Minibinder design against a crotonase/enoyl-CoA hydratase family protein

The target is a crotonase/enoyl-CoA hydratase family protein from Gammaproteobacteria.

Target sequence: MSQLPVEVSIKNNIAIVSLDRADKHNALDMSMFFTIRDTIKSLKKNKHIRAVIVKGNGVDFCTGLDVKSVMQSQSNALKLLFKWWPGHANLAQYVSTGWQEIPVPVIMVLHGRVWGGGLQIALGGDFRIAHDETTFSVMEARWGLLPDMGGTIALKEQLPTDKAKLLAMTGREFNAQQALNLNVITKVSDVPMETALALAEEISQQSPDSVAAVKKLYKNAWWQSKAFALARESWYQVRILMGKNQRLKTYNQTHPEKEKPFKQRRNW

Starting binder sequence: HITEEEAKRMAEEMAAKLKERAKTATDEEIVQNIGELGALLRFFLDNGVPDEIALEFLDKAFEAYLEVLQERDQ

Modelled complex:
């Protein structure tokens, strides 16, 4: 019986995803890659959840690729490289980018070390809330590599090009306040899990269809032409107006004493 | 009351019409074209087409429209 490296629990319609290789600082071996992918795909289909919170068990969030595992197994190194090359190579990118396919907010709760591939996974969420003692690194240059788990796009979206180059070219460690000032994270909190739960609850006051549509729209239209953005926002609004949850939200705004629960979200 | 086959045909006809318009649409016309797609969605829902089926067909029409808009702007 193998122990899964990711634990998922659902409480109050919030999925809590815990990276659970604590004795290895949640480093990314092949089992972790596959399990994160499968977790994302499962959560994408779950229409009962209103938010996803991703955290790490143990002292660190995630310290990146399990280099010792890769260096001790030539077969594993070849399998990882092969999956990244033509036709099929997107697993390592998907564990960072795939959180954007889940039609609810994904909140990364960060503590300890958030390094290399761990930082790239964290950048894939919608929000990042870090404990004030958290340390970060775009570490790949220290190994003669570049951040290739989707980090190029994520860094471009969060910070100006010169800051992204500085972090990626030096591989330097930076602390939570520096990460906040650089826009790498959303917020510093001495109680990041409680802060994340409060944010999830605040967003849950809004229609699940409105939240899903905003997430999908901003993923697909933010860097696109004006025409593309106008077409998407218009169509998504039409879909919202034809749905039940917009009418329920309007009813609840005008009848707070008789508030009704939202219906399950539509497909987004 | 329309059948699923009739809805599919109507959605495909709308897609063809919108794709042709996309080639030269102004920003105002883009919003108007989406409004026509929305009217067809309302029509489907009012005439017994299940929500998931109506959205499947009309999302496909919408994506076809976007594809032409993207090709135009390259």
């Amino acid at each position: 019986m193998s122990q899964l490296p990711v634990e998922v629990s659902i409480k109050n319609n919030i999925a809590i995803v815990s990276l659970d290789r604590a004795d290895k600082h949640n480093a990314l071996d092949m089992s972790m890659f596959f399990t994160i992918r499968d977790t994302i795909k499962s959560l994408k289909k779950n229409k009962h959840i209103r938010a996803v919170i991703v955290k790490g068990n143990g002292v660190d969030f995630c310290t990146g690729l399990d280099v010792k595992s890769v260096m001790q197994s030539q077969s594993n190194a070849l399998k990882l490289l092969f999956k990244w090359w033509p036709g099929h190579a997107n697993l390592a990118q998907y564990v960072s980018t795939g959180w954007q396919e889940i039609p609810v907010p994904v909140i990364m709760v960060l503590h300890g070390r958030v390094w290399g591939g761990g930082l790239q996974i964290a950048l894939g969420g919608d929000f990042r809330i870090a404990h004030d003692e958290t340390t970060f690194s775009v570490m790949e240059a220290r190994w003669g590599l570049l951040p290739d788990m989707g980090g190029t796009i994520a860094l471009k979206e969060q910070l100006p090009t010169d800051k992204a180059k500085l972090l990626a070219m030096t591989g330097r460690e930076f602390n939570a306040q520096q990460a906040l000032n650089l826009n790498v994270i959303t917020k510093v909190s001495d109680v990041p899990m409680e802060t994340a739960l409060a944010l999830a609850e605040e967003i849950s006051q809004q229609s699940p269809d409105s939240v899903a549509a905003v997430k999908k729209l901003y993923k697909n239209a933010w860097w696109q032409s004006k025409a593309f953005a106008l077409a998407r926002e218009s169509w998504y609004q039409v879909r919202i107006l034809m749905g039940k949850n917009q009418r329920l939200k309007t009813y609840n705004q005008t009848h707070p004493e008789k508030e009704k629960p939202f219906k399950q979200r539509r497909n987004w | 009351h329309i059948t699923e086959e009739e809805a599919k045909r109507m959605a495909e006809e709308m897609a063809a019409k919108l794709k042709e318009r996309a080639k030269t649409a102004t920003d105002e016309e883009i919003v108007q074209n989406i409004g026509e797609l929305g009217a067809l969605l309302r029509f489907f829902l009012d005439n017994g087409v299940p929500d998931e089926i109506a959205l499947e067909f009309l999302d496909k029409a919408f994506e076809a429209y976007l594809e032409v808009l993207q090709e135009r702007d390259q």

All structures and binding changes here are computational predictions, not measurements.

The first mutant is F62L. Phe62, in binder helix 3, rests against target Ala231, Arg232 and Trp235. The variant shows much poorer predicted binding and cannot be placed reliably on the target. Leucine is also hydrophobic, but probably lacks the broad, flat surface needed to span these residues.

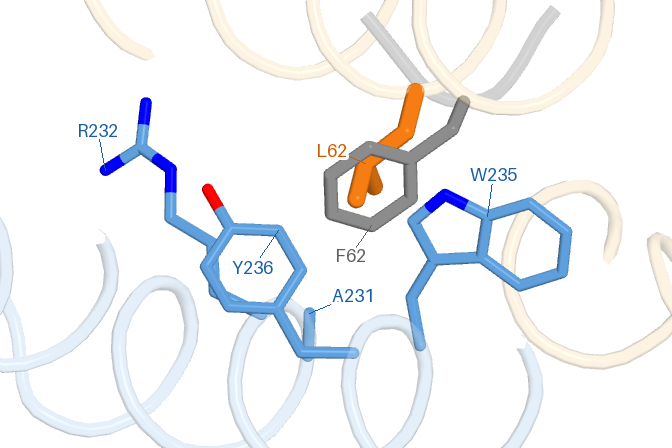
F62L, with the old side chain in gray, the new one in orange, and target Ala231, Arg232, Trp235 and Tyr236 in blue. Each close-up shows one of several predicted models, with close polar atoms joined by dashes; some don't hold up in repeat predictions, and the text doesn't count them.

In G38A+L55M, Gly38 in binder helix 2 only grazes target Trp235, Val238 and Met242, while Leu55 in helix 3 meets target Arg239 and Arg266. The likely result is a loss in affinity. Ala38 now touches target Val238 and Met55 keeps both arginines, but binder Asp27 loses its salt bridge to target Lys226. Added bulk may shift helix 2, though either change could be responsible.

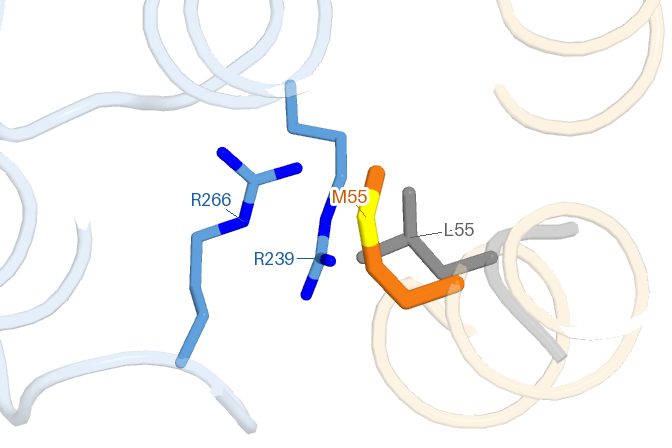
L55M with target Arg239 and Arg266.

L37R+E63D alters Leu37, which lies against target Trp235 from helix 2, and Glu63, which forms a salt bridge to target Arg232 from helix 3. The model gives severely impaired binding, with no dependable placement. Arginine brings charge into a hydrophobic contact and aspartate shortens the acid's reach, so either might do the damage.

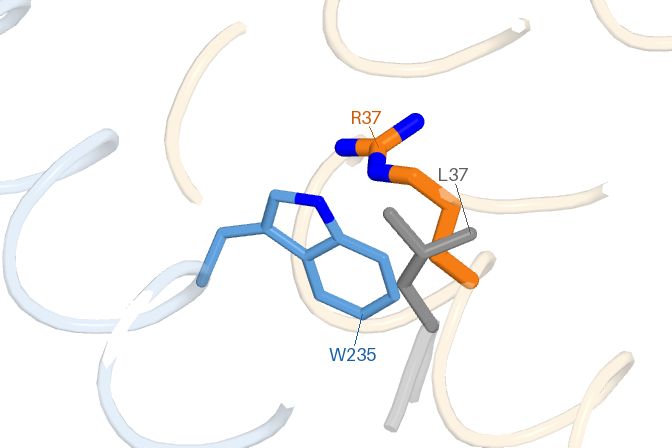
L37R with target Trp235.

D51Y replaces an aspartate in binder helix 3 that forms a salt bridge to target Arg266. The variant shows much better predicted binding and becomes the best design so far. Tyr51 lies against Arg266, while binder Leu41 loses contact with target Trp235. Tyrosine's particular pairing of ring and hydroxyl may suit this site, but the contacts do not explain so large a gain.

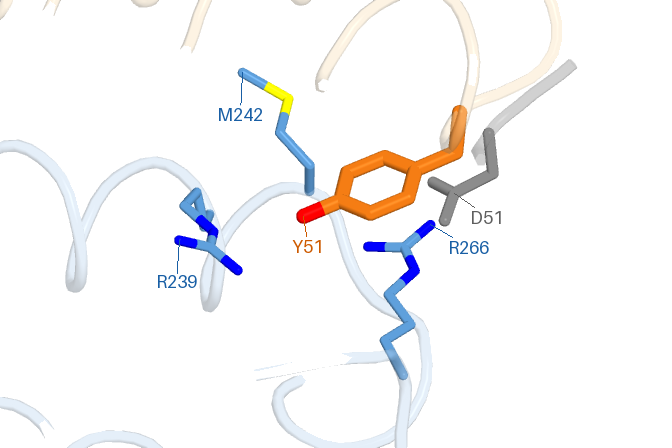
D51Y with target Arg239, Met242 and Arg266.

I30L+L69E changes Ile30 in helix 2, which touches target Ala227, Leu230 and Ala231, and Leu69 in helix 3, which also touches Ala227. A large loss in affinity is expected. The binder's position becomes uncertain. A charge beside this nonpolar patch is a plausible cause, although leucine's different branching could also matter.

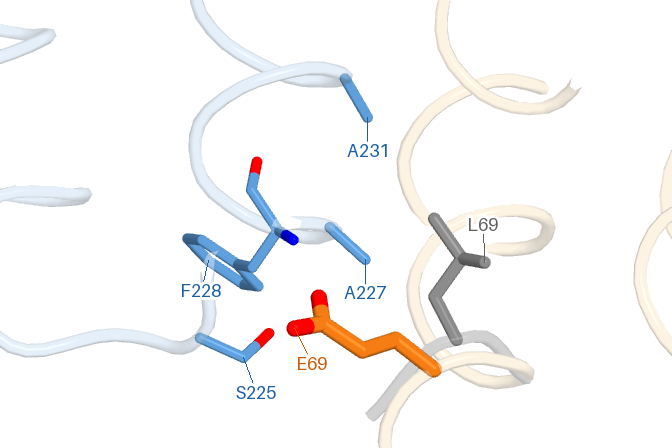
L69E, overlaid on the earlier design's pose, with target Ser225, Ala227, Phe228 and Ala231.

E63Q+Y65K involves two helix 3 residues: Glu63, paired with target Arg232, and Tyr65, which brushes target Ala231. Modelled binding is badly impaired, and no trustworthy complex emerges. Removing an acid and adding a lysine both make the binder more positive, which probably suits this arginine-rich surface poorly. Their separate effects are unknown.

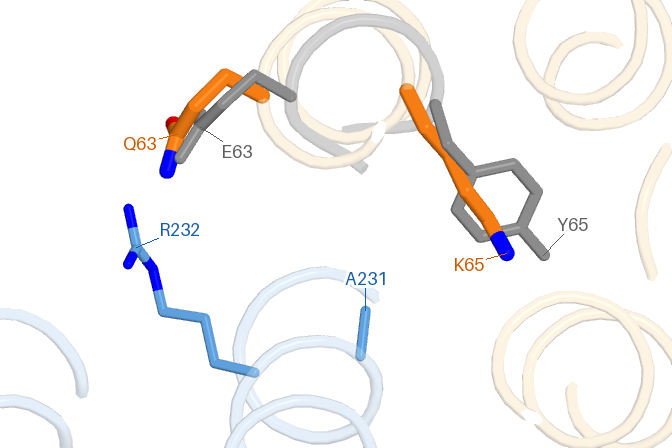
E63Q+Y65K with target Ala231 and Arg232.

L66G removes a helix 3 side chain that leans on target Phe228. The variant shows better predicted binding and is now the best design so far, with Tyr51 retained. Gly66 hardly reaches Phe228, but binder Phe62 and Leu69 now do, and binder Tyr65 settles against target Ala231. Glycine usually destabilizes a helix, yet here the freed space seems to let its neighbors approach the target.

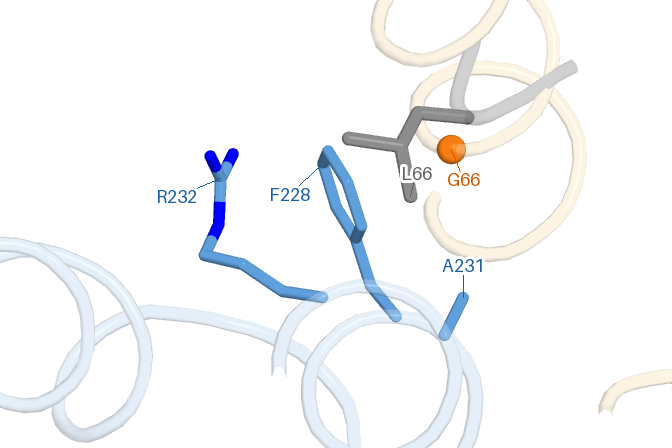
L66G with target Phe228, Ala231 and Arg232.

G38M puts a long side chain where binder Gly38 skims target Trp235, Val238 and Met242. Affinity is predicted to fall sharply. The model cannot settle on a bound arrangement. Helix 2 probably passes too close to the target to admit methionine, which also fits the loss with the earlier Ala38 mutant.

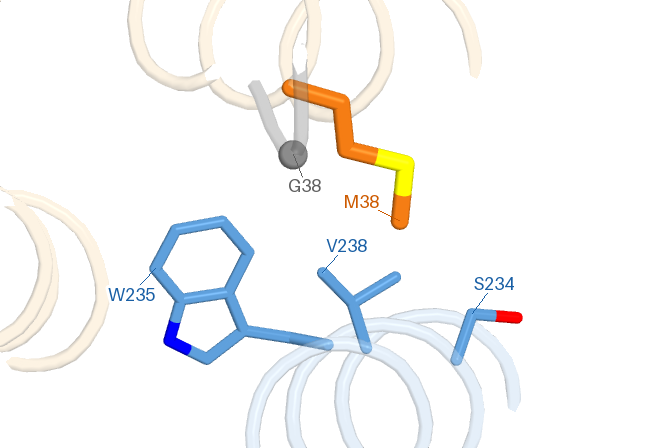
G38M with target Ser234, Trp235 and Val238.

F43D changes a helix 2 residue with no consistent target contact. The model gives strongly impaired binding. Asp43 also stays clear of the target, and despite some new contacts from helix 3, binder Asp27 and Ile30 lose contacts with target Lys226, Leu230 and Ala227. The effect is probably indirect, perhaps because Phe43 supports the binder's own fold.

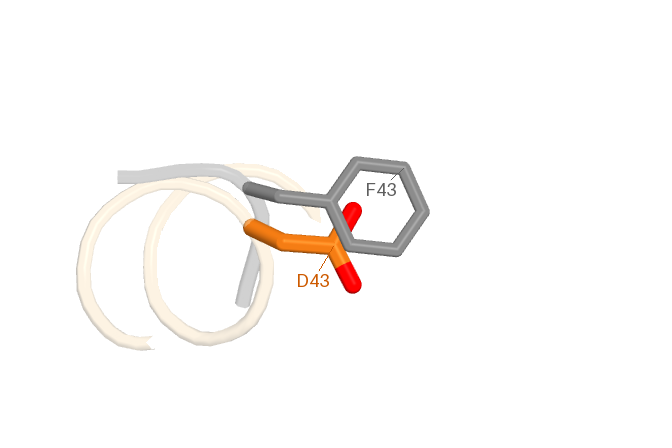
F43D, with no target residue close enough to be drawn.

R42M+Y51D changes Arg42, which touches target Met242 from helix 2, and returns Tyr51, beside target Arg266, to aspartate. The variant shows much poorer predicted binding. Met42 keeps the Met242 contact and Asp51 restores the salt bridge to Arg266. Given the earlier gain from D51Y alone, losing tyrosine is the likelier cause, though the effect of R42M is not isolated.

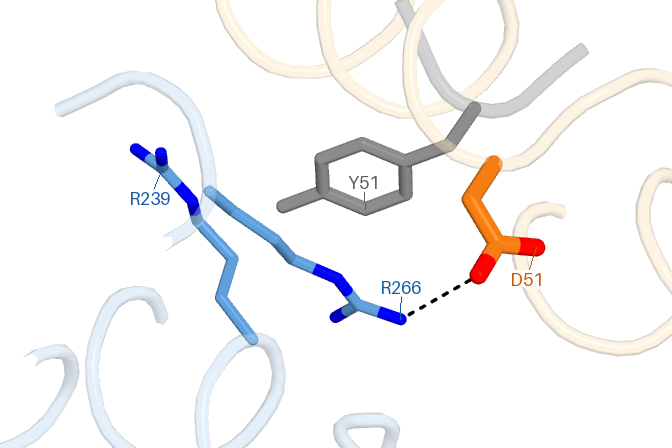
Y51D with target Arg239 and Arg266.

L58G strips away a helix 3 side chain that sits against target Trp235. The expected outcome is a loss in affinity. Gly58 scarcely meets the tryptophan, and a new salt bridge from binder Glu52 to target Lys47 does not make up the difference. Unlike at position 66, removing leucine here probably leaves a useful hydrophobic surface uncovered.

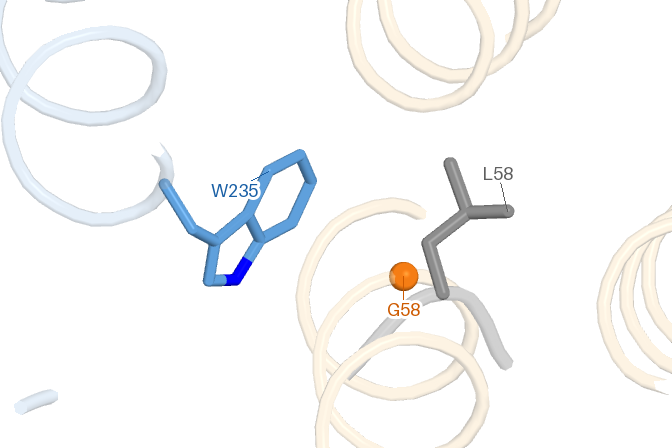
L58G with target Trp235.

I34V shortens a helix 2 residue that contacts target Ala231, Ser234 and Trp235. Modelled binding is essentially unaltered, and the change is not kept. Val34 reaches the same residues, suggesting that isoleucine's extra carbon adds little.

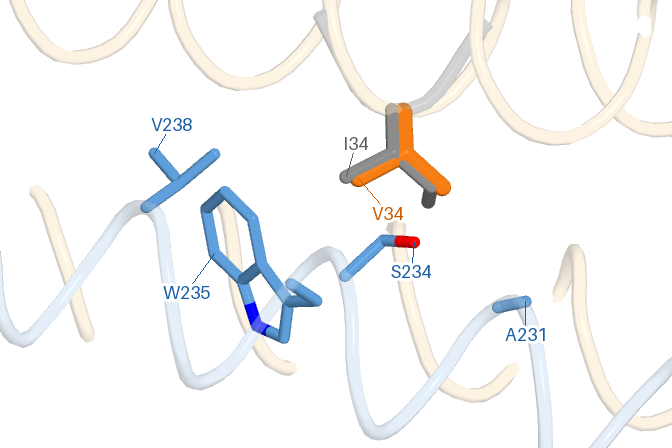
I34V with target Ala231, Ser234, Trp235 and Val238.

D59Q replaces a helix 3 aspartate that hydrogen-bonds to target Trp235 and forms a salt bridge to target Arg239. The variant shows far poorer predicted binding and has no reliable bound position. Glutamine can hydrogen-bond, but it is longer and neutral, so it probably cannot serve both partners as aspartate does.

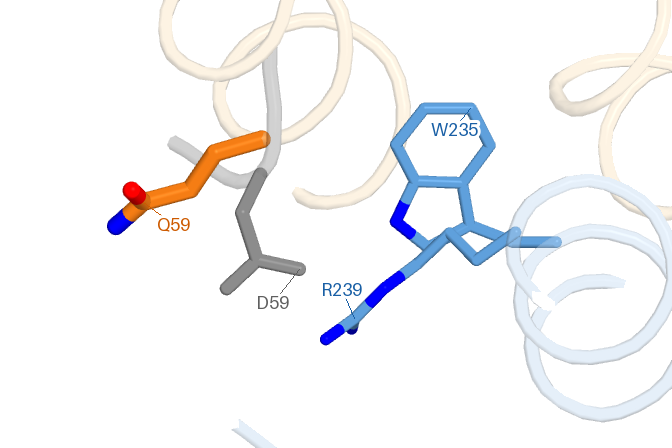
D59Q, overlaid on the earlier design's pose, with target Trp235 and Arg239.

Y51W enlarges the binder ring that rests on target Arg266. A large drop in affinity is predicted. Trp51 keeps that contact and adds target Met242, so the contacts alone do not account for the loss. The site may need tyrosine's shape or its hydroxyl.

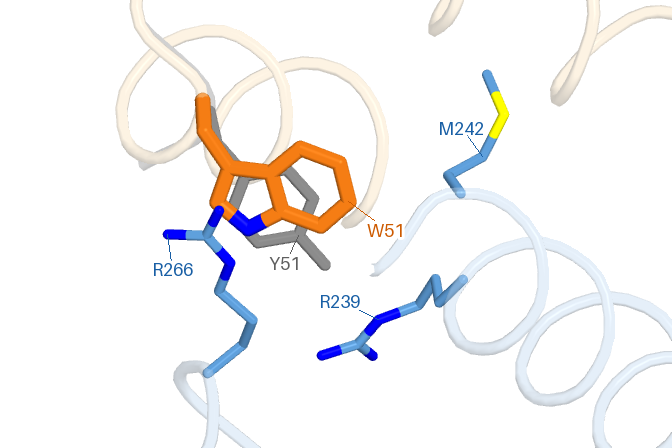
Y51W with target Arg239, Met242 and Arg266.

Y51F removes only the hydroxyl from the same residue beside target Arg266. The model again gives severely impaired binding. Phe51 touches target Met242, Gly243 and Arg266, while binder Glu63 loses its salt bridge to target Arg232 and binder Gln70 loses contact with target Ser225. The hydroxyl appears to matter, perhaps by fixing the ring's position.

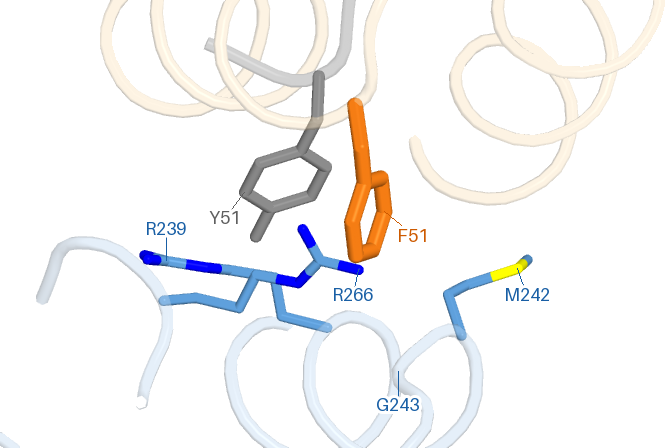
Y51F with target Arg239, Met242, Gly243 and Arg266.

D59R reverses the charge of the binder residue bonded to target Trp235 and Arg239. The variant shows much poorer predicted binding, with no credible placement. Arginine would be expected to repel Arg239 and cannot accept the tryptophan's hydrogen bond. Together with D59Q, this points to a need for a short, acidic side chain.

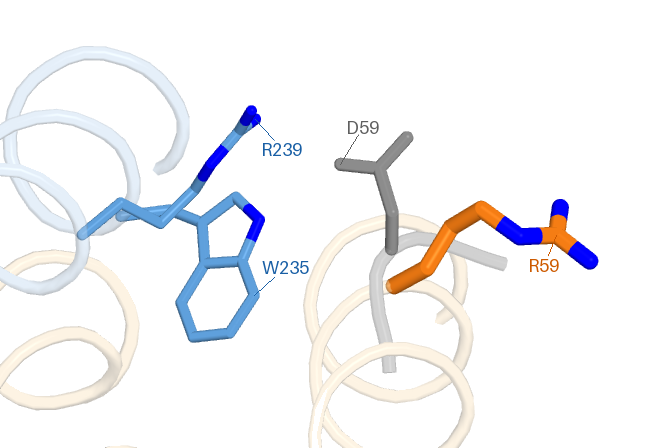
D59R, overlaid on the earlier design's pose, with target Trp235 and Arg239.

I30V+L55T shrinks Ile30, which touches target Ala227 and Ala231, and Leu55, which touches target Arg239. The prediction is a gain in affinity, and both changes are kept. Val30 retains Ala231 and Thr55 retains Arg239. Binder Tyr51 now hydrogen-bonds to the backbone of target Arg239 and touches Met242, and binder Glu52 forms a salt bridge to target Arg266. Smaller side chains may let this end of helix 3 sit closer, but neither change can be credited alone.

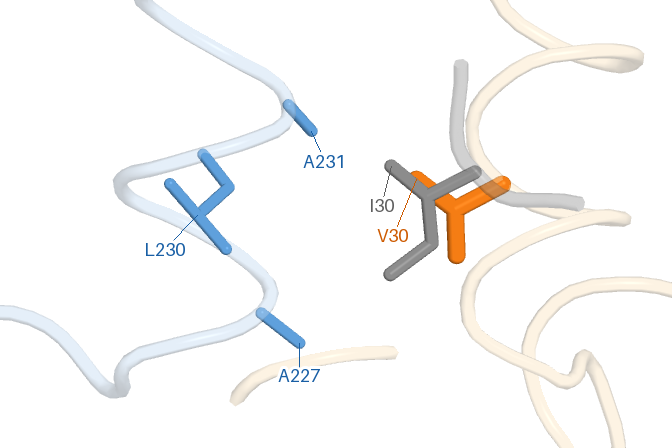
I30V with target Ala227, Leu230 and Ala231.

The best design overall carries I30V+D51Y+L55T+L66G. It has a confidently modelled interface and is predicted to bind far better than the starting binder.

Final binder sequence: HITEEEAKRMAEEMAAKLKERAKTATDEEVVQNIGELGALLRFFLDNGVPYEIATEFLDKAFEAYGEVLQERDQ

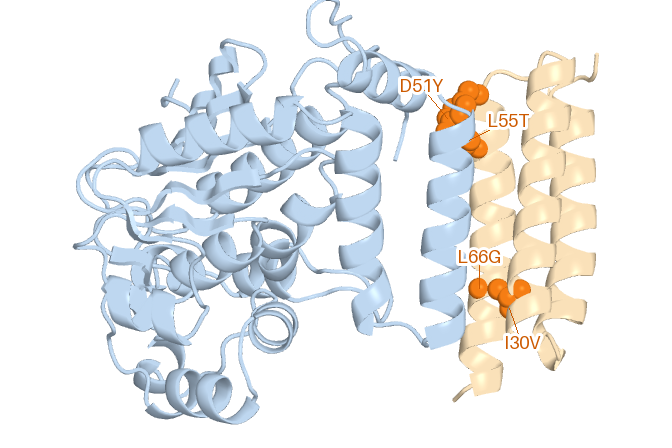
The final complex, with the target in pale blue, the binder in pale orange, and side chains that differ from the start as orange spheres.

Against this target, the predictions favor hydrophobic cover around its Trp235 and acidic partners for its arginines. On the binder, that means the Phe62 ring, leucine at 58, and isoleucine or valine at 34, with Leu37 and Leu41 completing the cover. Asp59 links target Trp235 and Arg239, while Glu63 and Glu52 pair with target Arg232 and Arg266, although their individual contributions are untested. Binder position 51 favors tyrosine over aspartate, phenylalanine and tryptophan, probably because its hydroxyl can reach the target backbone.

The predictions also favor glycine at binder positions 38 and 66, where space seems tight, and Val30 and Thr55 as a pair. They argue against bulk at 38, smaller side chains at 58 or 62, loss of the acid at 59, and an acid in place of Phe43, even though it lies off the interface. Charges at the hydrophobic positions 37 and 69 also look unfavorable, though each was tried only alongside another change.